Designing a minibinder for a Butyrivibrio alpha/beta hydrolase

How can a small protein grip a surface that mixes charged side chains, aromatic rings and loop backbone? Burying nonpolar groups is favorable, but polar groups that lose their water need new partners. This site on a Butyrivibrio alpha/beta hydrolase poses that problem for an 87-residue binder. All structures and binding changes here are computational predictions, not experimental observations.

Target sequence: MDKKLAVLFPGIGYHCDKPLLYYSKKLARQQGYEVVEIHYDFDGEILDVKNNAHRMIEAVEEFGRQALSQLADISFDQYTSVVFVGKSIGTAIAARLAKGKELSVKQVVLTPVPDTLKNLPKENTIVFHGLSDPWCDNDIVDKAQAETGFELHLVEGANHSLETGDPMRDLEIVRDVIEKLAEFLD

Starting binder: SEEEEKRKEKLIERIVLMQLEDPAEIKQKFKDNGDGKERYESLDIKIDEIMFEFKAENGVESLEDMDIEQLEELIELLEELYEEYSQ

Mutations are always in the binder. Each mutant is built on and compared with the reference, the best design so far, initially the starting binder.

1. Binder I12, in the first helix, packs against target Y22, while loop residue L63 rests on target D17 and hydrogen-bonds to it through its backbone. What do I12→F and L63→Q do? Result: The mutant ranks far worse, with no reliable bound structure. Added bulk at 12 or polarity at 63 could be responsible.

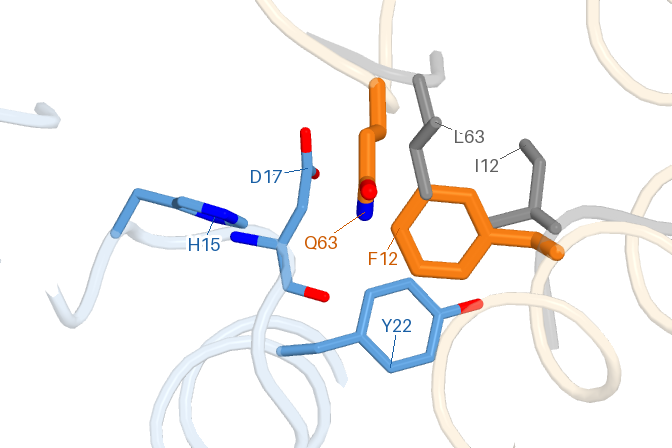
I12→F and L63→Q overlaid on the reference pose near target H15, D17 and Y22, with old side chains gray, new ones orange and target residues blue. Here and below, any dashes link polar atoms that lie close in one sampled model; the text counts only contacts that most of the models share.

2. Binder E13 packs against and hydrogen-bonds to target Y23; E64, in the loop, forms salt bridges with target K25 and R29, though close to acidic E37. How do E13→R and E64→Y fare? Result: Predicted affinity decreases sharply, and the model cannot place the binder confidently. Losing acids beside a basic patch may be the cause.

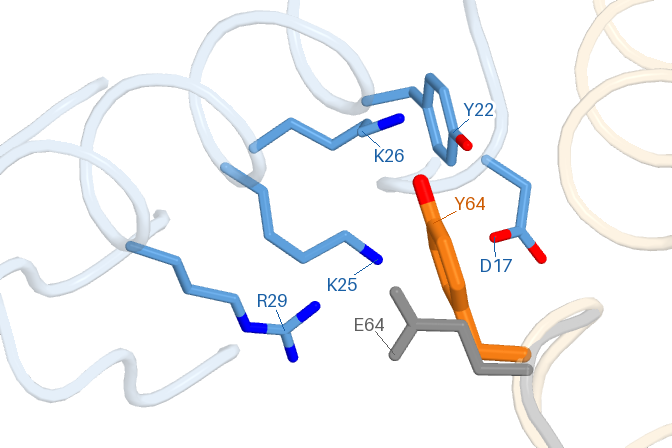
E64→Y overlaid on the reference pose near target Y22, K25 and R29.

3. Binder L20, in the first helix, lies against target P19, E163 and L171. What follows from L20→N? Result: The modelled interface deteriorates severely, leaving no dependable pose. The small, polar amide probably cannot replace leucine's nonpolar packing.

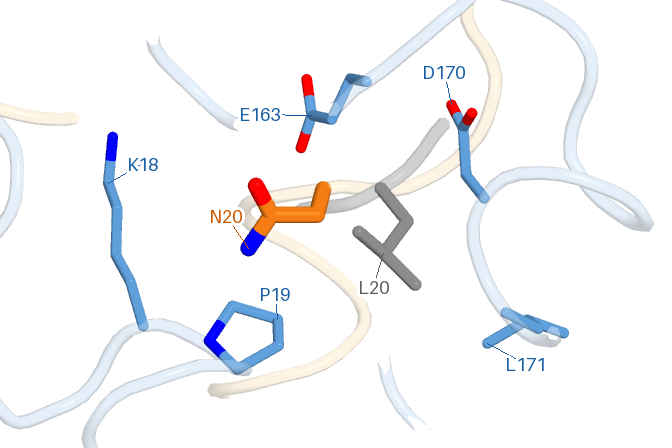
L20→N near target P19, E163 and L171.

4. Binder D22 has no steady target contact, whereas E64 pairs with target K25 and R29. What about D22→Y with E64→V? Result: The predicted effect is strongly negative, and the binding mode is uncertain. A second setback involving E64 suggests its charge matters, although neither mutant isolates it.

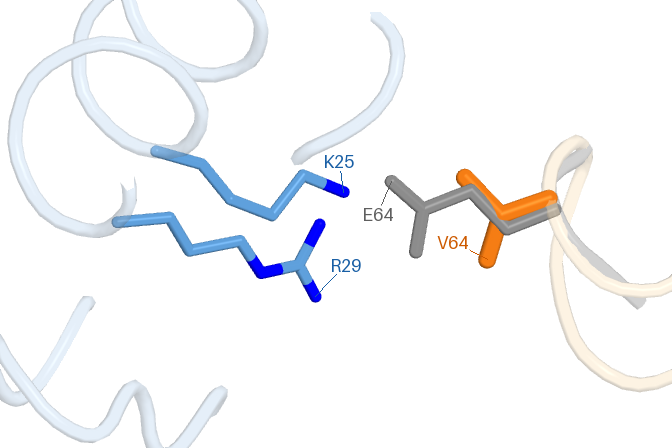
E64→V overlaid on the reference pose near target K25 and R29.

5. Binder V16 nestles against target P19 and Y22, one turn from L20 and its packing on P19, E163 and L171. How does V16→I with L20→N compare? Result: It ranks far worse, without a trustworthy pose. L20→N does this alone, so little is learned about isoleucine.

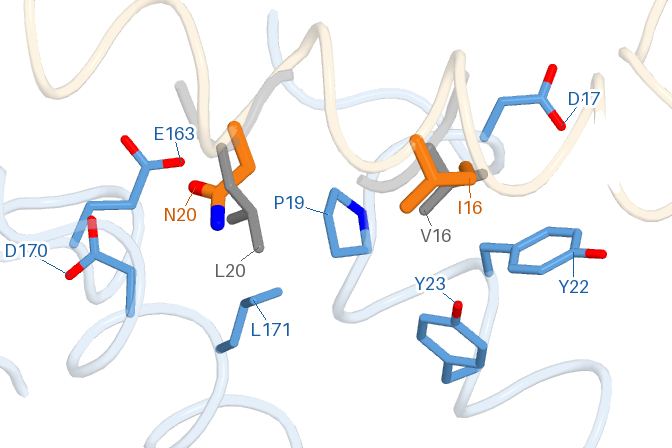
V16→I and L20→N near target P19, Y22, E163 and L171.

6. Binder L17 only grazes target Y23 and L171. What does L17→F change? Result: Predicted affinity decreases. F17 packs against target L171 and binder A24 reaches target P167, but binder E13 loses target Y23. The ring may shift the helix, though these contacts do not clearly explain the decline.

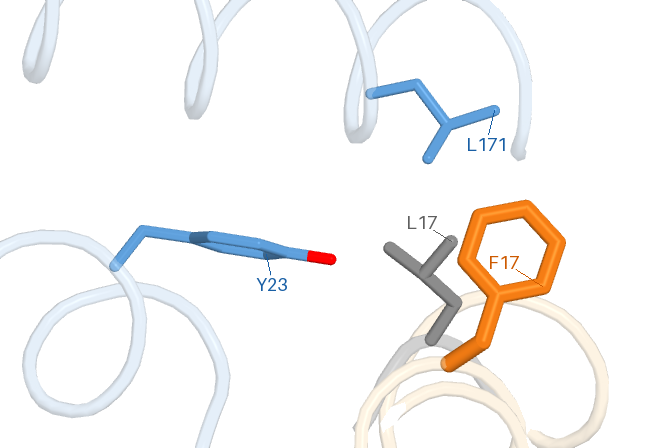
L17→F near target Y23 and L171.

7. Binder Q19 hydrogen-bonds to the backbone of target D17 and leans on K18; L63 also holds D17. What happens with Q19→F and L63→A? Result: The modelled interface deteriorates greatly, and no pose is convincing. Phenylalanine's side chain cannot make that hydrogen bond and alanine offers less packing, so either could contribute.

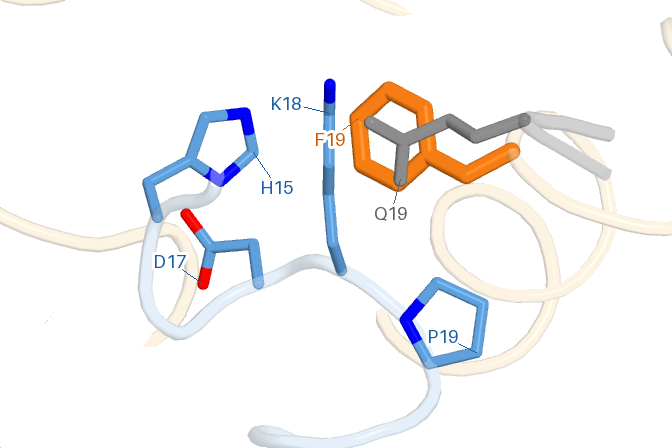
Q19→F near target H15, D17, K18 and P19.

8. Binder M51, in the second helix, brushes target H15 and D17. What is the effect of M51→N? Result: The mutant ranks worse, and its placement is uncertain. Such light contacts hardly explain this; asparagine may destabilize the helix or remove useful nonpolar bulk.

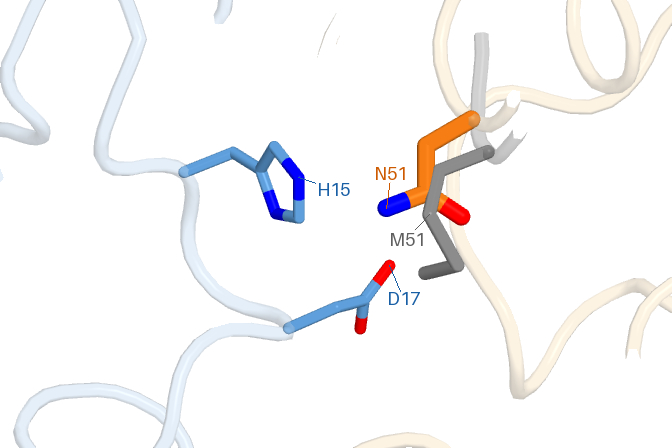
M51→N near target H15 and D17.

9. Binder L63 meets target D17 with both side chain and backbone. How does L63→Y fare alone? Result: The predicted effect is strongly negative, with no well-defined complex. A rigid ring may not fit where leucine does, displacing the backbone hydrogen bond.

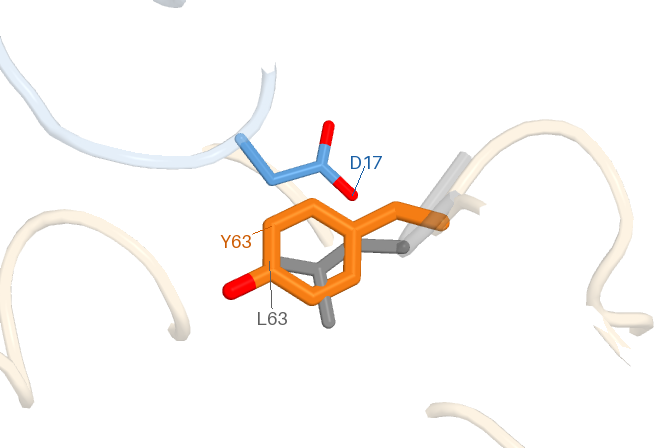
L63→Y near target D17.

10. Binder K55, in the second helix, forms a salt bridge with target D17, and loop residue E61 packs against and hydrogen-bonds to target H39. What do K55→Y and E61→K bring? Result: The modelled interface improves, and this mutant becomes the reference. Y55 hydrogen-bonds to D17 and packs against target H15, K61 keeps only the packing on H39, and binder F52 gains target G13 and H15. Tyrosine plausibly helps by combining a polar tip with a broad ring, but the mutations are not separated.

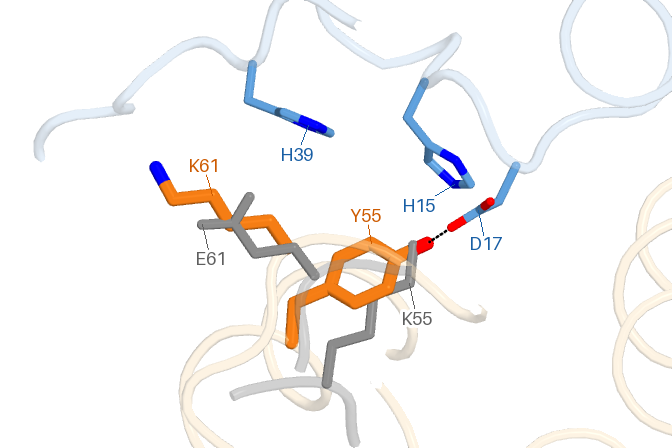
K55→Y and E61→K near target H15, D17 and H39.

11. Binder E21 lacks a steady target partner, while D48, in the second helix, forms salt bridges with target K18 and K50. What comes of E21→L and D48→N? Result: Predicted affinity increases greatly, and both are carried forward. L21 packs against target P167; N48 hydrogen-bonds to K18 and touches target G13. Binder A24 gains target G165, though L20 loses target L171. New nonpolar packing and a retained polar link may together outweigh the lost salt bridges.

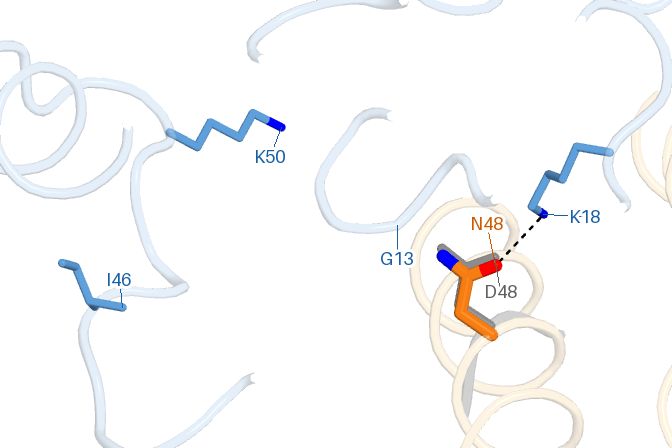
D48→N near target G13, K18, I46 and K50.

12. Binder L21 now covers target P167, and E41 makes no steady target contact. How do L21→F and E41→M compare? Result: The mutant ranks worse. F21 scarcely reaches P167, M41 finds no partner, and binder A24 loses target G165 and P167. Although binder Q19 and L20 gain packing, the ring perhaps pushes this stretch of helix away.

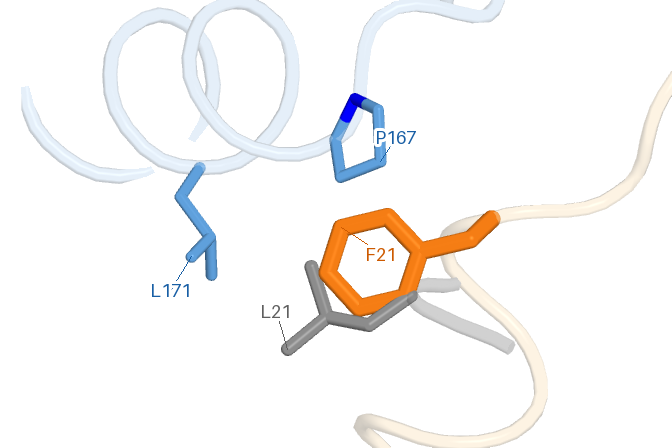
L21→F near target P167 and L171.

13. Binder E25 skims target P167, while F52 packs against target G13, H15 and F42. What do E25→G and F52→Q do? Result: The predicted effect is strongly negative. G25 has no steady contact, Q52 only brushes H15 and F42, and binder A24 loses target G165 and P167. Lost aromatic packing is a likely cause, and glycine may also loosen the first helix.

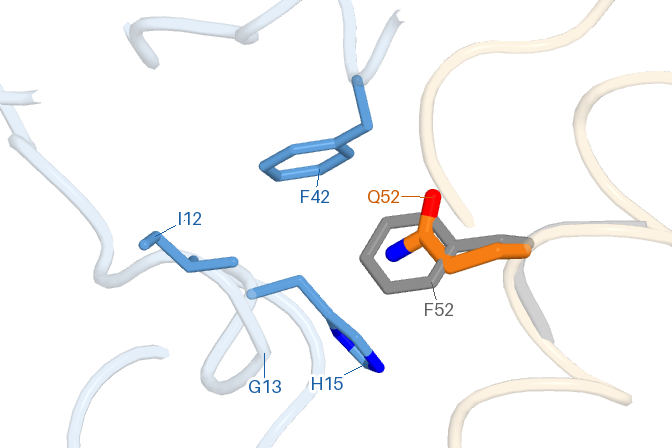
F52→Q near target I12, G13, H15 and F42.

14. Binder L20 sits against target P19, E163 and D170, and Q28 lightly touches target G165, D166 and P167. What follows from L20→T and Q28→R? Result: Predicted affinity decreases steeply. T20 hardly reaches P19 and E163, R28 has no steady partner, and binder L21 loses P167. Like asparagine, threonine seems too small and polar at 20, though R28 may share responsibility.

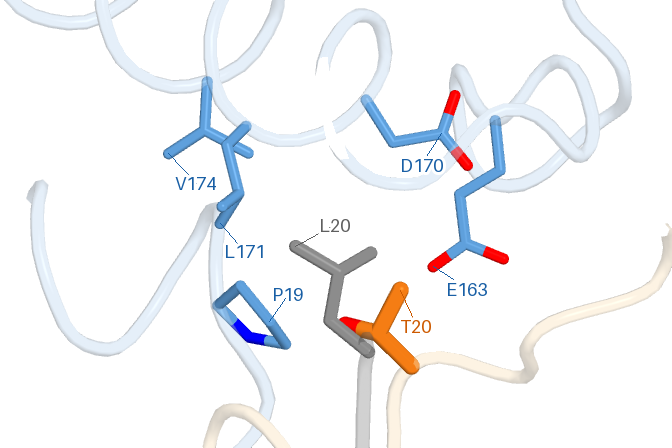
L20→T near target P19, E163, D170, L171 and V174.

15. Binder K27, in the first helix, makes only glancing contact with target E163. How does K27→F fare? Result: The mutant ranks better and becomes the reference. F27 lies against target G165, binder L20 and L21 both gain target L171, and binder Q19 packs against target K18. Glycine leaves its backbone exposed, which probably suits a flat ring.

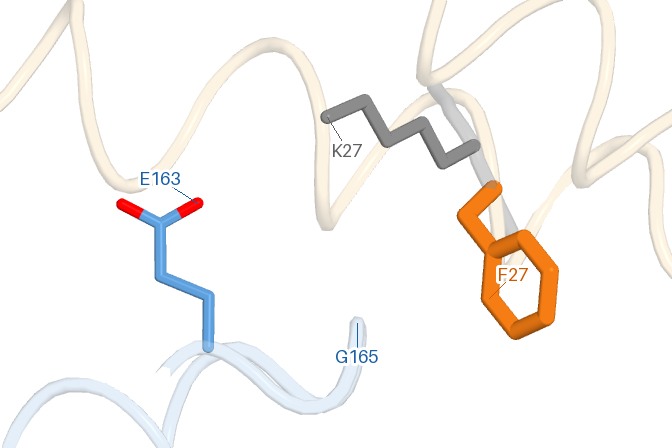
K27→F near target E163 and G165.

16. Binder E9 barely reaches target K26, and E13 packs against and hydrogen-bonds to target Y23. What about E9→S with E13→G? Result: Predicted affinity is essentially unchanged, so the reference stays. S9 remains marginal and G13 loses Y23, but binder V16 now packs against that ring, possibly compensating. Neither glutamate appears essential here.

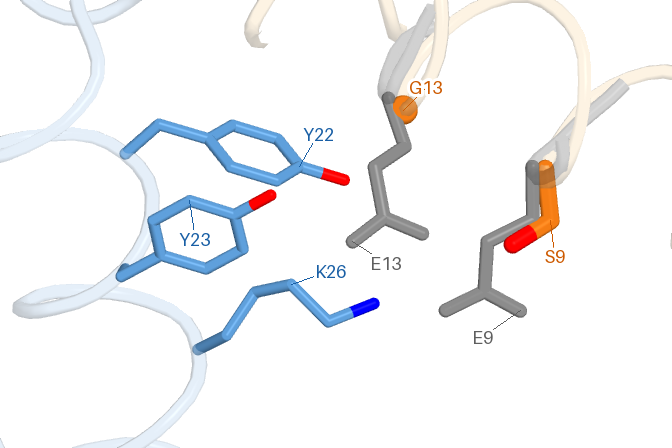
E9→S and E13→G near target Y22, Y23 and K26.

17. Binder F27 covers target G165, and Y40, in the second helix, hydrogen-bonds to target E163. What happens with F27→M and Y40→K? Result: The modelled interface deteriorates markedly. M27 only grazes G165, K40 forms no steady contact despite its complementary charge, and binder A24 loses target G165 and P167. Either ring, or both, may brace the binder against this loop.

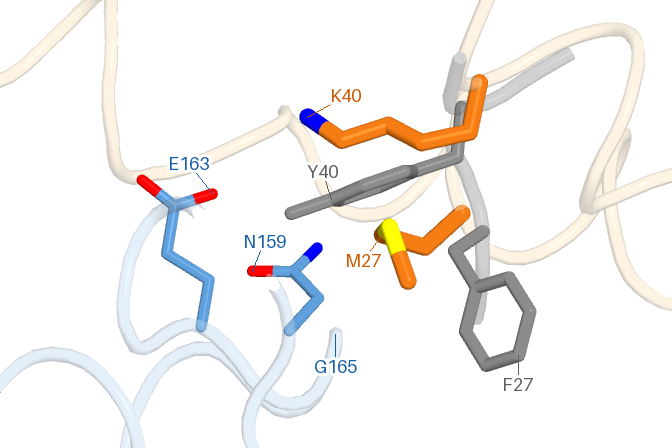
F27→M and Y40→K near target N159, E163 and G165.

18. Binder M51 lightly touches target H15, and L63 packs against target D17 while making its backbone hydrogen bond. What do M51→I and L63→M change? Result: The mutant ranks about the same and is not kept. I51 packs against H15, and M63 preserves both D17 interactions. Both positions seem to tolerate a nonpolar replacement of similar size.

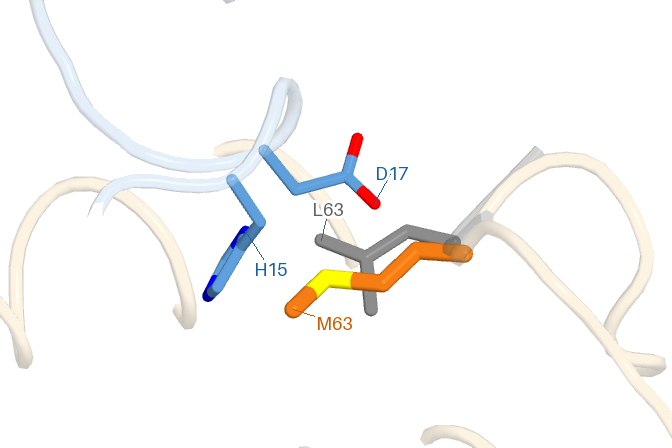
L63→M near target H15 and D17.

The best design is mutant 15, which carries E21→L, K27→F, D48→N, K55→Y and E61→K. It ranks far better than the start and has a confidently modelled interface.

Final binder: SEEEEKRKEKLIERIVLMQLLDPAEIFQKFKDNGDGKERYESLDIKINEIMFEFYAENGVKSLEDMDIEQLEELIELLEELYEEYSQ

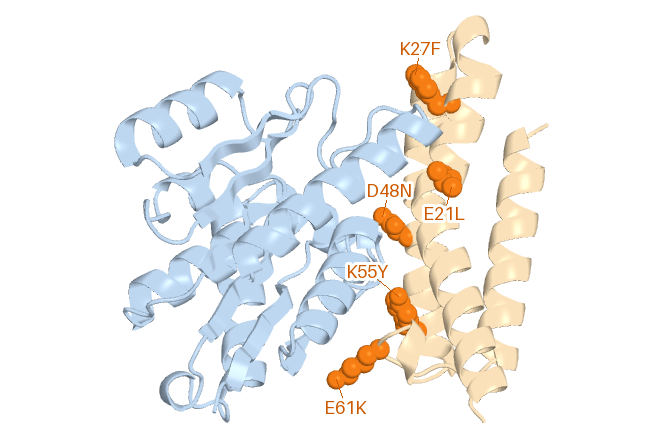
The final complex, with the target pale blue, the binder pale orange and side chains that differ from the start as orange spheres.

What does this target want? The predictions favor a nonpolar face on the binder's first helix: I12 and V16 against target Y22, leucine at 20 against P19 and L171, leucine at 21 and alanine at 24 against P167, and phenylalanine at 27 over G165. On the second helix, they favor F52 against target G13, H15 and F42, with hydrogen bonds from Y40 to target E163, N48 to K18 and Y55 to D17. Binder Q19 and a flexible nonpolar residue at 63 also hold target D17, and binder E64 pairs with target R29. Many of these preferences rest on paired mutations or modelled contacts alone.

The predictions argue against small polar residues at binder position 20, asparagine at 51, and aromatic rings at 17, 63 and probably 21. Removing the rings at 27, 40 or 52, or the charge at 64, also looks risky.